# Mutations in a minibinder designed against a bacterial serine/threonine phosphatase

The target is a bacterial serine/threonine protein phosphatase, possibly a single domain of the full protein. The site combines exposed aromatic side chains with acidic patches and a polar cluster containing arginine and histidine.

Target sequence: MTYAVGDIHGCFYALKSLLEKLPLSEEDELIFMGDYVDRGPNSREVIEFLIELSKHHRCIFLRGNHEEMLLNCVKNGSDCDLWFFNGARSTVESFGGVEEIKKFLPFFENTVYHYEKENYVFVHGGVRPGVSLEDQDPFDLVWIRDEFIYSENPLPGKIVVFGHTPFEEPFVSRDKIGIDTGCVYGGRLTALRVEDRKFFQVECANRRW

Starting minibinder, 78 residues: MTREEKFERDWDENKEFLKRIIRKLAKRKGISPKDVEDNMDEILEQLKAAARPYGNAFVSSRDVLKVFDEIFGPGYSR

A model of the two together, with the target as the first chain:
Amino acid sequence: MTYAVGDIHGCFYALKSLLEKLPLSEEDELIFMGDYVDRGPNSREVIEFLIELSKHHRCIFLRGNHEEMLLNCVKNGSDCDLWFFNGARSTVESFGGVEEIKKFLPFFENTVYHYEKENYVFVHGGVRPGVSLEDQDPFDLVWIRDEFIYSENPLPGKIVVFGHTPFEEPFVSRDKIGIDTGCVYGGRLTALRVEDRKFFQVECANRRW
Amino acid sequence: MTREEKFERDWDENKEFLKRIIRKLAKRKGISPKDVEDNMDEILEQLKAAARPYGNAFVSSRDVLKVFDEIFGPGYSR
């Protein structure tokens, strides 16, 4: 079985609860859609948990725009103002400073922009319509919203599973499945079982996000 | 705290980072510092309005360039 998990944003207890709810076997694959850090309080715990989980399950870690901003600032010294505007303070606090985040750079650097399985494409933000997957601008892959979401048939023959843009309920159309349900904003954390398109959800209690 | 109150707080607490982003992008695109500062409040208001439907204080660099198109004429976001 293959499960895709929506935007976590430091909501560690919601992540644990969701995974406990899944009928996981050791042979199952987990795809994490990106946005593991920022806004929520427990970004360090999320990253540590995901690293440990990957020792026991096949995990695909997609890159979200928040991981891209983290890498730009922490690794390259660029665009720090953009990262901080978009919620970096909680990540820096959770890790105990930028120097502690640097110890985890191998995790962030190894995230991938997209993953393809059968007729599914998994990507954090989406794709620019009319552009082949190979020719996509990495900026679009992690930042795109309405130009992708409300397009028709953006990658012919493919169903695009995406996060990034929060919806109250999973977004489902002929050619797209959106699974960011706004956990950090008090919504839900959502997993998709790809084989039968079943959704598993937990409430993200407003106590800790 | 309500979601709306959190949005307003996050926006206000991080606004100075956004101003620095706006100034940096404007310089790269050849918009004078005077034109940027004369229009800063409108730039911020348009960015905030664009973010509000998503319920979080969020901005990409492309969002800023689209607002430049609105205020200073087309061509910045392409």
């Amino acid at each position: 079985m293959t499960y895709a998990v929506g935007d976590i944003h430091g909501c560690f207890y919601a992540l644990k609860s969701l995974l406990e709810k899944l009928p996981l076997s050791e042979e199952d694959e987990l795809i994490f859609m990106g946005d593991y850090v920022d806004r929520g309080p427990n970004s360090r715990e999320v990253i540590e948990f995901l690293i440990e989980l990957s020792k026991h399950h096949r995990c695909i870690f997609l890159r979200g725009n928040h991981e891209e901003m983290l890498l730009n600032c922490v690794k390259n010294g660029s665009d720090c103002d953009l990262w901080f505007f978009n919620g970096a303070r909680s990540t820096v606090e959770s890790f105990g400073g930028v120097e502690e985040i640097k110890k985890f750079l191998p995790f962030f650097e190894n995230t991938v922009y997209h993953y393809e399985k059968e007729n599914y494409v998994f990507v954090h933000g989406g794709v620019r319509p009319g552009v082949s997957l190979e020719d996509q601008d990495p900026f679009d892959l992690v930042w795109i919203r309405d130009e992708f979401i409300y397009s028709e048939n953006p990658l012919p023959g493919k169903i695009v599973v995406f996060g990034h843009t929060p919806f109250e309920e999973p977004f489902v159309s002929r050619d797209k499945i959106g699974i960011d349900t706004g956990c950090v904003y008090g919504g839900r954390l959502t997993a998709l079982r790809v084989e039968d398109r079943k959704f598993f959800q937990v409430e993200c209690a407003n106590r800790r996000w | 705290m309500t979601r709306e109150e959190k949005f307003e707080r996050d926006w206000d607490e991080n606004k100075e980072f956004l101003k620095r982003i706006i100034r940096k992008l404007a310089k790269r695109k050849g918009i004078s510092p005077k034109d940027v500062e004369d229009n800063m409040d409108e730039i911020l208001e348009q960015l905030k309005a664009a973010a509000r439907p998503y319920g979080n204080a969020f901005v990409s660099s492309r969002d800023v360039l689209k607002v430049f198109d609105e205020i200073f004429g087309p061509g910045y976001s392409r």

All structures and binding outcomes here are computed, and none is measured. Each step mutates the template, meaning the best design so far.

In the starting model, binder helix 1 lies against target Asp81, Leu82, Phe84 and Phe85. Binder Tyr54 and the following loop meet target Trp143, Arg145 and their neighbors, while helix 3 reaches target Phe139 and Asp140.

## Step 1: p.Leu18Tyr and p.Arg62Trp

The predicted effect of p.Leu18Tyr with p.Arg62Trp is highly unfavorable for binding. In the template, Leu18 in helix 1 rests against target Phe85, and Arg62 in helix 3 contacts target Phe139 and pairs with Asp140. The variant cannot be placed reliably. Added bulk or the lost charge could be responsible, and neither mutation is kept.

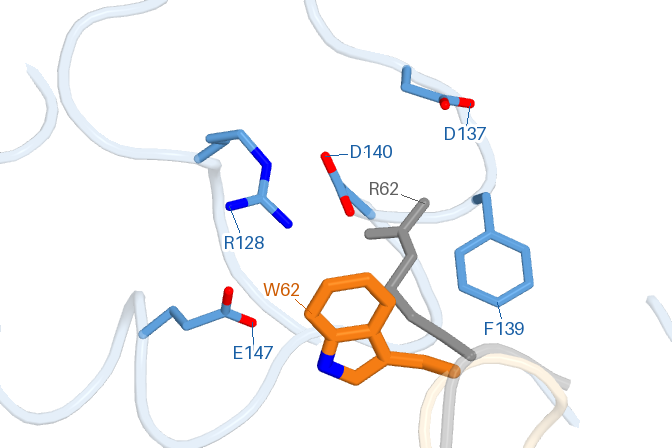
Binder p.Arg62Trp, overlaid on the earlier pose, with the old side chain gray, the new one orange, and target Arg128, Asp137, Phe139 and Asp140 blue. Throughout, dashed lines are the polar contacts of just the one model drawn; the description keeps to bonds found in a majority of the models.

## Step 2: p.Arg20Tyr and p.Tyr54Gln

In the variant carrying p.Arg20Tyr and p.Tyr54Gln, predicted binding is far weaker than in the template, which is retained. Arg20 in helix 1 originally forms a salt bridge with target Asp81. Tyr54 in helix 2 lies against target Arg145 and Thr165 and hydrogen-bonds to Asp146. With no dependable model of the new complex, the loss cannot be assigned to either mutation.

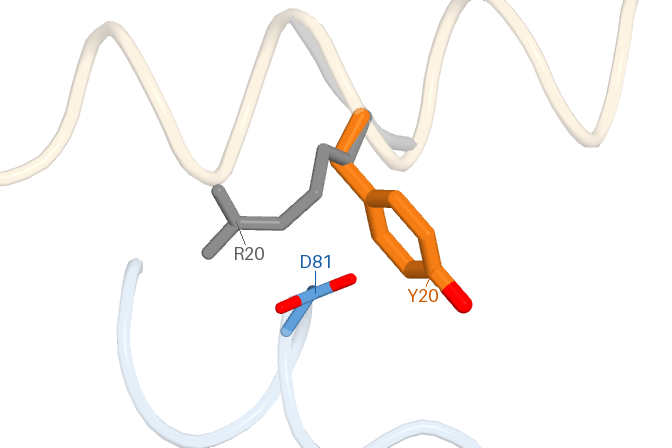
Binder p.Arg20Tyr, overlaid on the earlier pose, with target Asp81.

## Step 3: p.Arg20His and p.Ser60Phe

Together, p.Arg20His and p.Ser60Phe are predicted to render the binder far less potent. His20 only grazes target Asp81, losing the salt bridge. In the loop, Phe60 reaches target Leu82 and Phe139 as well as Trp143, which serine already touches. The binder shifts, gaining some contacts but losing others with target Phe84, Phe85 and Tyr185. The ring may be too large for the original fit, and the template is unchanged.

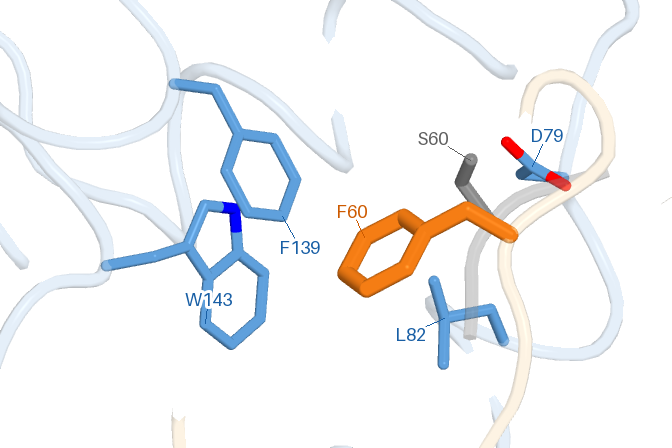
Binder p.Ser60Phe with target Leu82, Phe139 and Trp143, the old binder overlaid on the new pose.

## Step 4: p.Phe17Leu and p.Ser61Thr

Combining p.Phe17Leu and p.Ser61Thr makes predicted binding stronger, and both enter the template. Leu17 in helix 1 preserves the contacts with target Asp81, Phe84 and Phe85. Thr61 in helix 3, like serine, only brushes target Leu82 and Phe139. Binder Ile21 gains contact with target Phe85, but these small differences do not clearly explain the improvement.

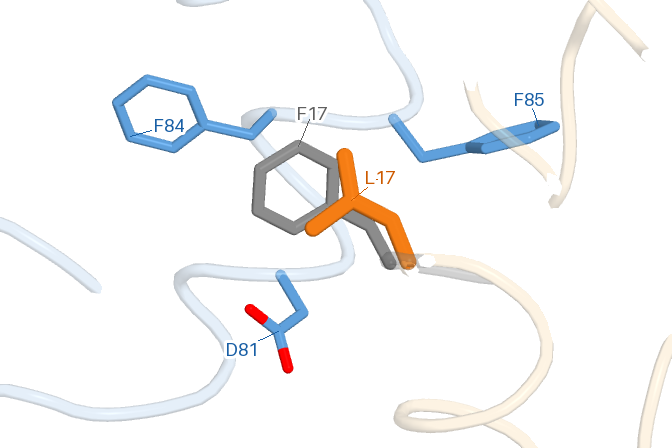
Binder p.Phe17Leu with target Asp81, Phe84 and Phe85.

## Step 5: p.Leu17Phe

If p.Leu17Phe is made, binding is expected to be comparable, so Leu17 stays. Both side chains touch target Asp81, Phe84 and Phe85, suggesting that either hydrophobic shape suits this patch. Because this variant differs from the start only by Thr61, it points to threonine as the source of the preceding gain.

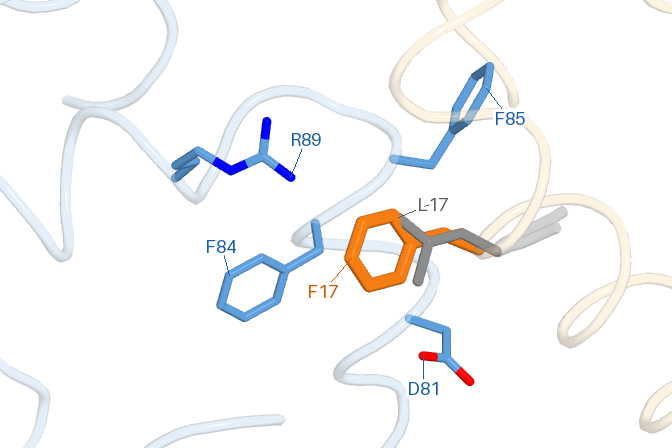
Binder p.Leu17Phe with target Asp81, Phe84, Phe85 and Arg89.

## Step 6: p.Phe58Glu

The computed effect of p.Phe58Glu is favorable for binding, and it is carried forward. Phe58 in the loop lies against target Trp143, Arg145 and His164. Glutamate keeps the Trp143 contact while adding salt bridges to target Arg39 and Arg145 and hydrogen bonds to Asn65 and His66. It probably satisfies polar groups that a phenyl ring can only cover.

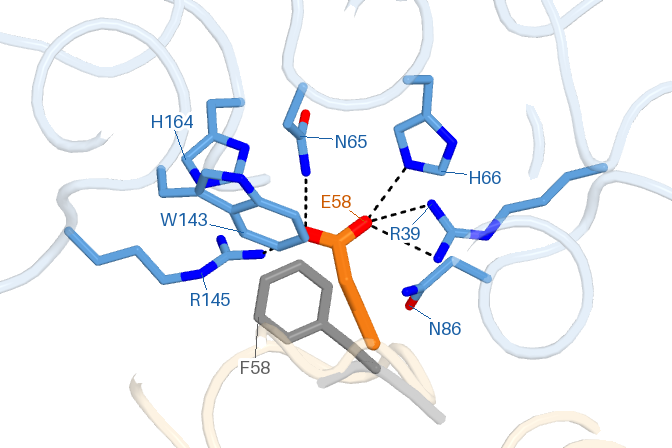
Binder p.Phe58Glu with target Arg39, Asn65, His66, Trp143 and Arg145.

## Step 7: p.Arg3Met and p.Glu58Thr

With p.Arg3Met and p.Glu58Thr, modelled binding is weaker than in the template, and neither is kept. Met3 in helix 1 preserves contact with target Tyr185. Thr58 touches target Trp143 and hydrogen-bonds to Arg39, but loses the salt bridges and the bonds to Asn65 and His66. Its shorter reach is a plausible cause, although the mutations are not separated.

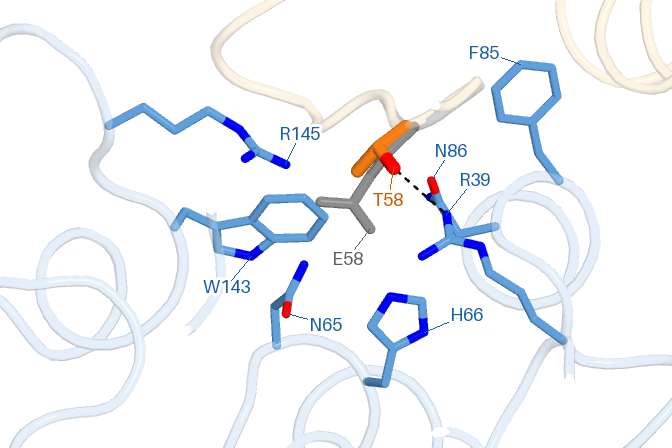
Binder p.Glu58Thr with target Arg39, Asn65, His66, Trp143 and Arg145.

## Step 8: p.Leu17Tyr and p.Val59Lys

The pair p.Leu17Tyr and p.Val59Lys is expected to leave the binder much less potent, so the template stands. There, Leu17 contacts target Phe84, while loop residue Val59 rests on target Phe85 and bonds through its backbone to Asn86. The variant has no trustworthy pose. Placing a hydroxyl and a charge against this aromatic patch may be costly.

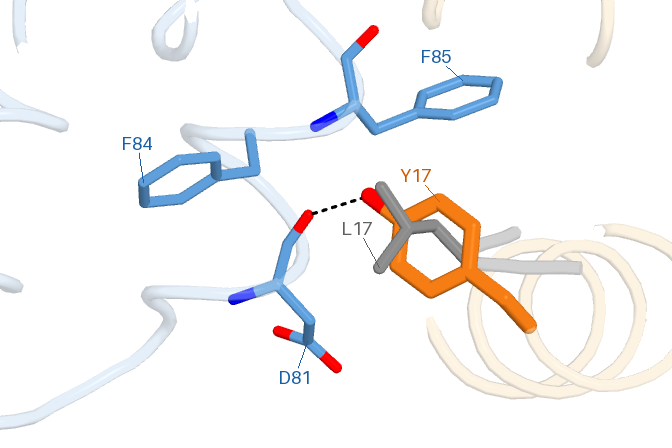
Binder p.Leu17Tyr with target Asp81, Phe84 and Phe85.

## Step 9: p.Arg3Tyr and p.Asn14Ile

Introducing p.Arg3Tyr and p.Asn14Ile into helix 1 makes computed binding much weaker, and both are dropped. Tyr3 loses the contact with target Tyr185 and scarcely reaches Pro166. Ile14 still meets target Phe85, as asparagine does, but binder Trp11 no longer does. The helix may sit less well, through either mutation or both.

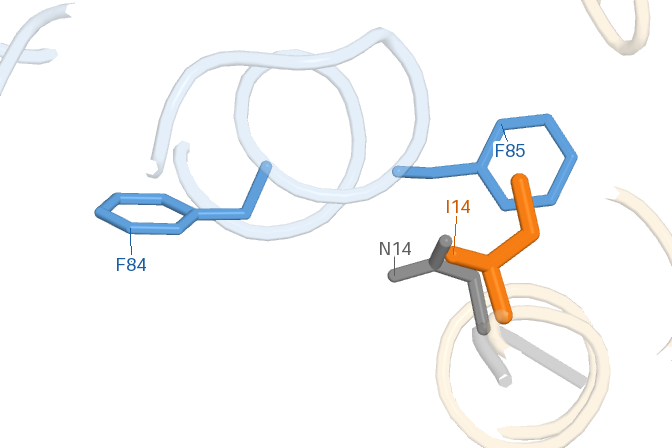
Binder p.Asn14Ile with target Phe84 and Phe85.

## Step 10: p.Ala57Trp

If p.Ala57Trp is made, binding is predicted to be poorer, so alanine remains. Ala57 in the loop has only marginal contact with target Arg39, Phe85 and Asn86, whereas tryptophan lies against Phe85, Asn86 and Gly87. The added contact does not explain the decline, though a large ring may strain the loop.

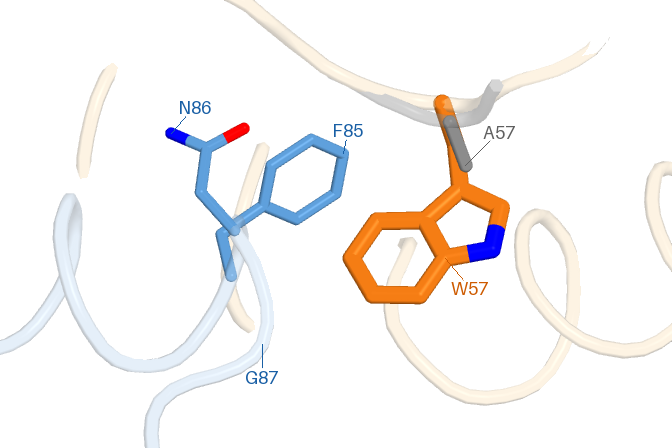
Binder p.Ala57Trp with target Phe85, Asn86 and Gly87.

## Step 11: p.Lys6Ile

The modelled effect of p.Lys6Ile is neutral for binding, and it is not adopted. Lys6 in helix 1 skims target Tyr185, while isoleucine settles against the ring. Binder Asn56, however, loses its hydrogen bond to that tyrosine, which may offset the added hydrophobic contact.

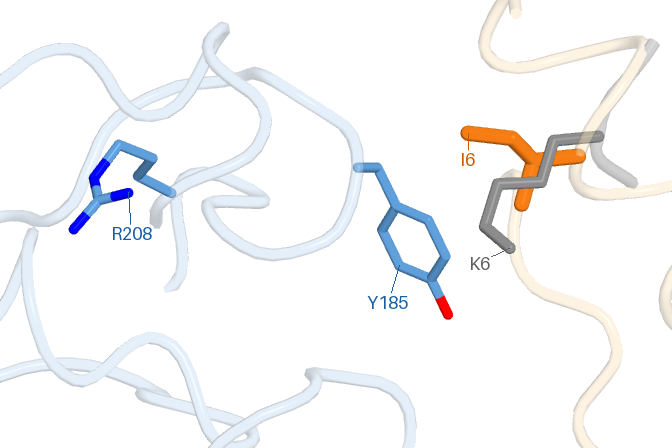
Binder p.Lys6Ile with target Tyr185 and Arg208.

## Step 12: p.Arg62Lys

In the p.Arg62Lys variant, predicted binding is about as strong as in the template, which keeps arginine. Lysine gives up a salt bridge to target Asp137 but preserves the one to Asp140 and the contact with Phe139. Both side chains lie near the like charge of target Arg128. Either cation appears adequate beside this acidic patch.

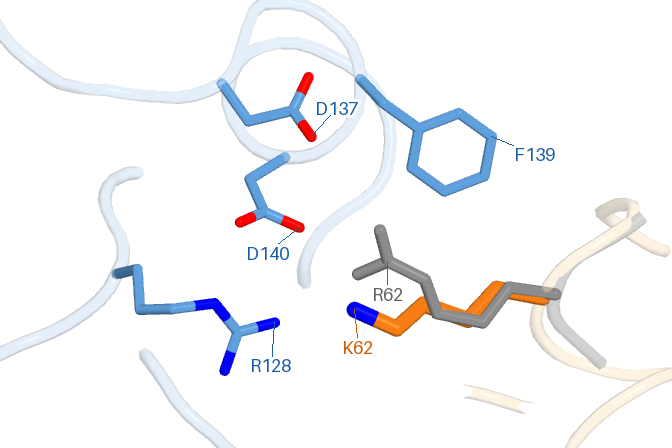
Binder p.Arg62Lys with target Arg128, Asp137, Phe139 and Asp140.

## Step 13: p.Leu17Phe and p.Asn56Glu

Together, p.Leu17Phe and p.Asn56Glu are predicted to render the binder more potent, and both join the template. Phe17 touches target Asp81, Phe84 and Phe85, where leucine in this background meets only Phe84. Glu56 in the loop retains asparagine's packing and hydrogen bond with target Tyr185, adding contact with Pro166 and salt bridges to Arg39 and Arg145. The backbone of binder Ala57 also bonds to target Arg39. Since p.Leu17Phe alone is neutral in step 5, charge pairing is the likelier explanation, although Glu56 is not tested alone.

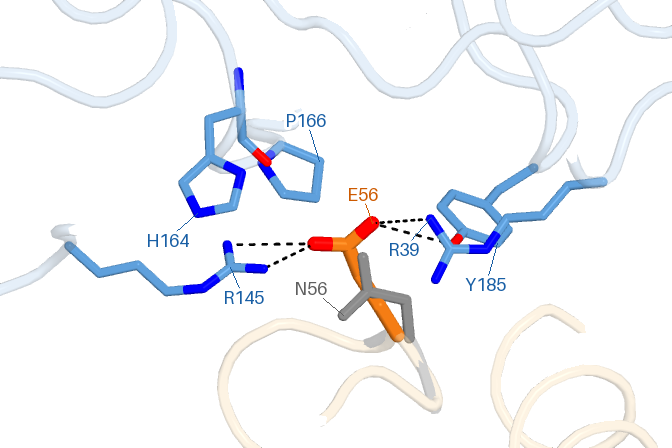
Binder p.Asn56Glu with target Arg39, Arg145, Pro166 and Tyr185.

## Step 14: p.Arg20Asn and p.Glu58Gln

Combining p.Arg20Asn and p.Glu58Gln makes little difference to predicted binding, and the template is unchanged. Asn20 touches target Asp81 without a salt bridge. Gln58 also loses its salt bridges, but hydrogen-bonds to target Arg39, Asn65 and His66 and still meets Trp143. Reach and hydrogen bonding may matter more than charge at position 58, at least with binder Glu56 present to pair with the target arginines.

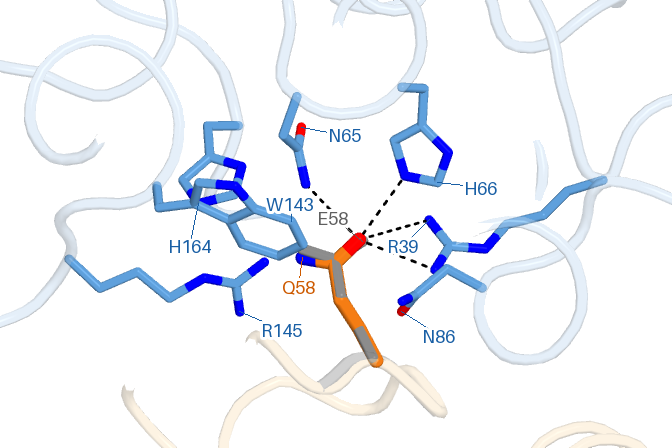
Binder p.Glu58Gln with target Arg39, Asn65, His66, Trp143 and Arg145.

## Step 15: p.Ile21Met

If p.Ile21Met is made, binding is expected to be similar, and isoleucine stays. Methionine at this helix 1 position keeps contact with target Leu82 but not Asp81. Binder Thr61 loses contact with target Leu82, while binder Lys24 pairs with target Asp81 and binder Asn14 bonds to the backbone of target Phe85. These changes may balance.

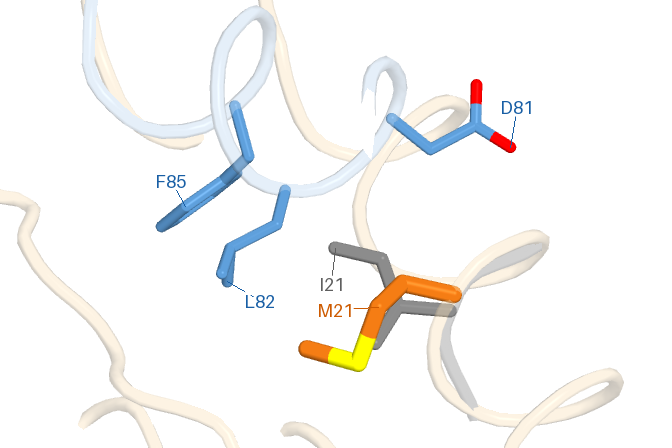
Binder p.Ile21Met with target Asp81, Leu82 and Phe85.

## Step 16: p.Tyr54Glu and p.Glu58His

The predicted effect of p.Tyr54Glu with p.Glu58His is strongly unfavorable, and neither is retained. Glu54 gains a salt bridge to target Arg145, but loses the Thr165 contact and replaces a hydrogen bond to Asp146 with a nearby like charge. His58 lies against target Trp143 and Arg145 without glutamate's polar bonds, and binder Ala57 loses its backbone bond to target Arg39. Both repulsion and the lost bonds may contribute.

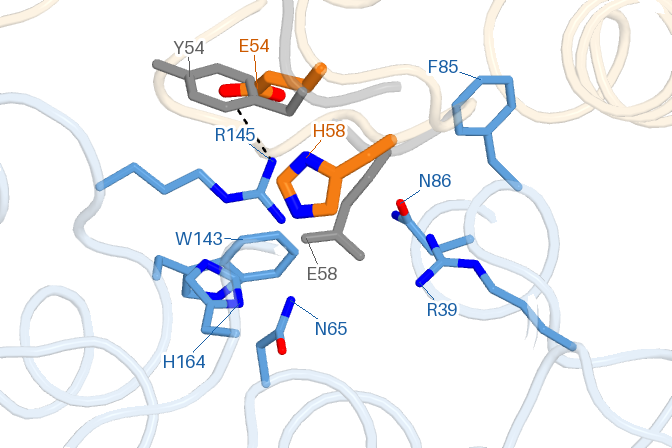
Binder p.Glu58His and p.Tyr54Glu with target Arg39, Asn65, Trp143 and Arg145.

## Step 17: p.Ile21Leu and p.Ser60Ala

With p.Ile21Leu and p.Ser60Ala, modelled binding is about as strong as in the template, which is retained. Leu21 keeps contact with target Leu82 but not Asp81, and Ala60 with target Trp143 but not Phe139. Binder Asn14 and Lys24 gain the same bonds as in step 15. The serine hydroxyl seems dispensable, consistent with small size mattering more at position 60.

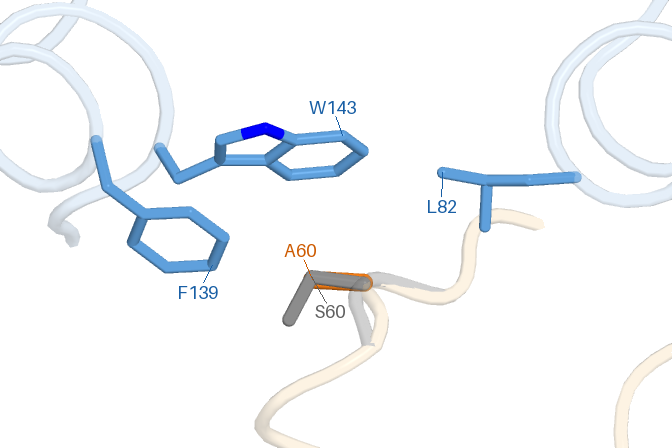
Binder p.Ser60Ala with target Leu82, Phe139 and Trp143.

## The resulting design and the target's preferences

The best design is the template from step 13, which carries p.Asn56Glu, p.Phe58Glu and p.Ser61Thr and is predicted, with a confidently modelled interface, to bind far better than the start.

Final sequence: MTREEKFERDWDENKEFLKRIIRKLAKRKGISPKDVEDNMDEILEQLKAAARPYGEAEVSTRDVLKVFDEIFGPGYSR

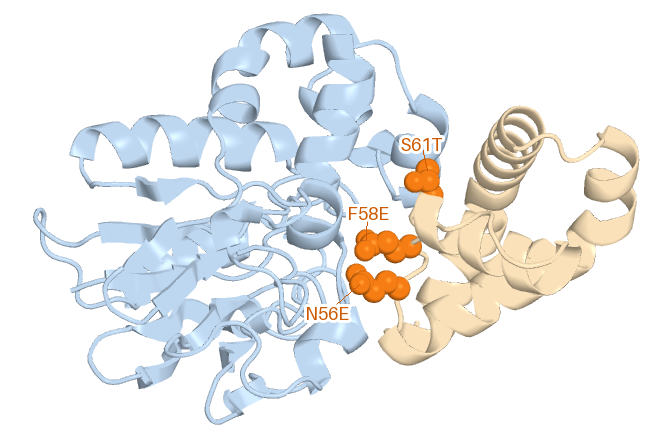
The whole final complex, with the target pale blue, the binder pale orange and side chains that differ from the start as orange spheres.

The predictions favor a binder loop with long polar side chains facing target Arg39 and Arg145. Glutamate suits position 56. Position 58 does best when it also reaches target Asn65 and His66, as glutamate does and as glutamine can alongside Glu56. Phenylalanine there fares worse, as do paired variants containing threonine or histidine. Nearby, the models favor alanine at 57, serine or alanine at 60, and threonine at 61.

Around target Leu82, Phe84 and Phe85, the predictions favor hydrophobic cover: phenylalanine or leucine at binder position 17, isoleucine, leucine or methionine at 21, and the retained Trp11, Leu18 and Val59. Binder Tyr54 supplies packing and a hydrogen bond to target Asp146, and either arginine or lysine at 62 complements target Asp140. The salt bridge from binder Arg20 appears dispensable.

The models disfavor tryptophan at binder position 57. Less certainly, because these mutations come in pairs, they argue against aromatic replacements at 3, 18, 20, 60 and 62, isoleucine at 14, tyrosine at 17, lysine at 59, and exchanging Tyr54 for glutamine or glutamate.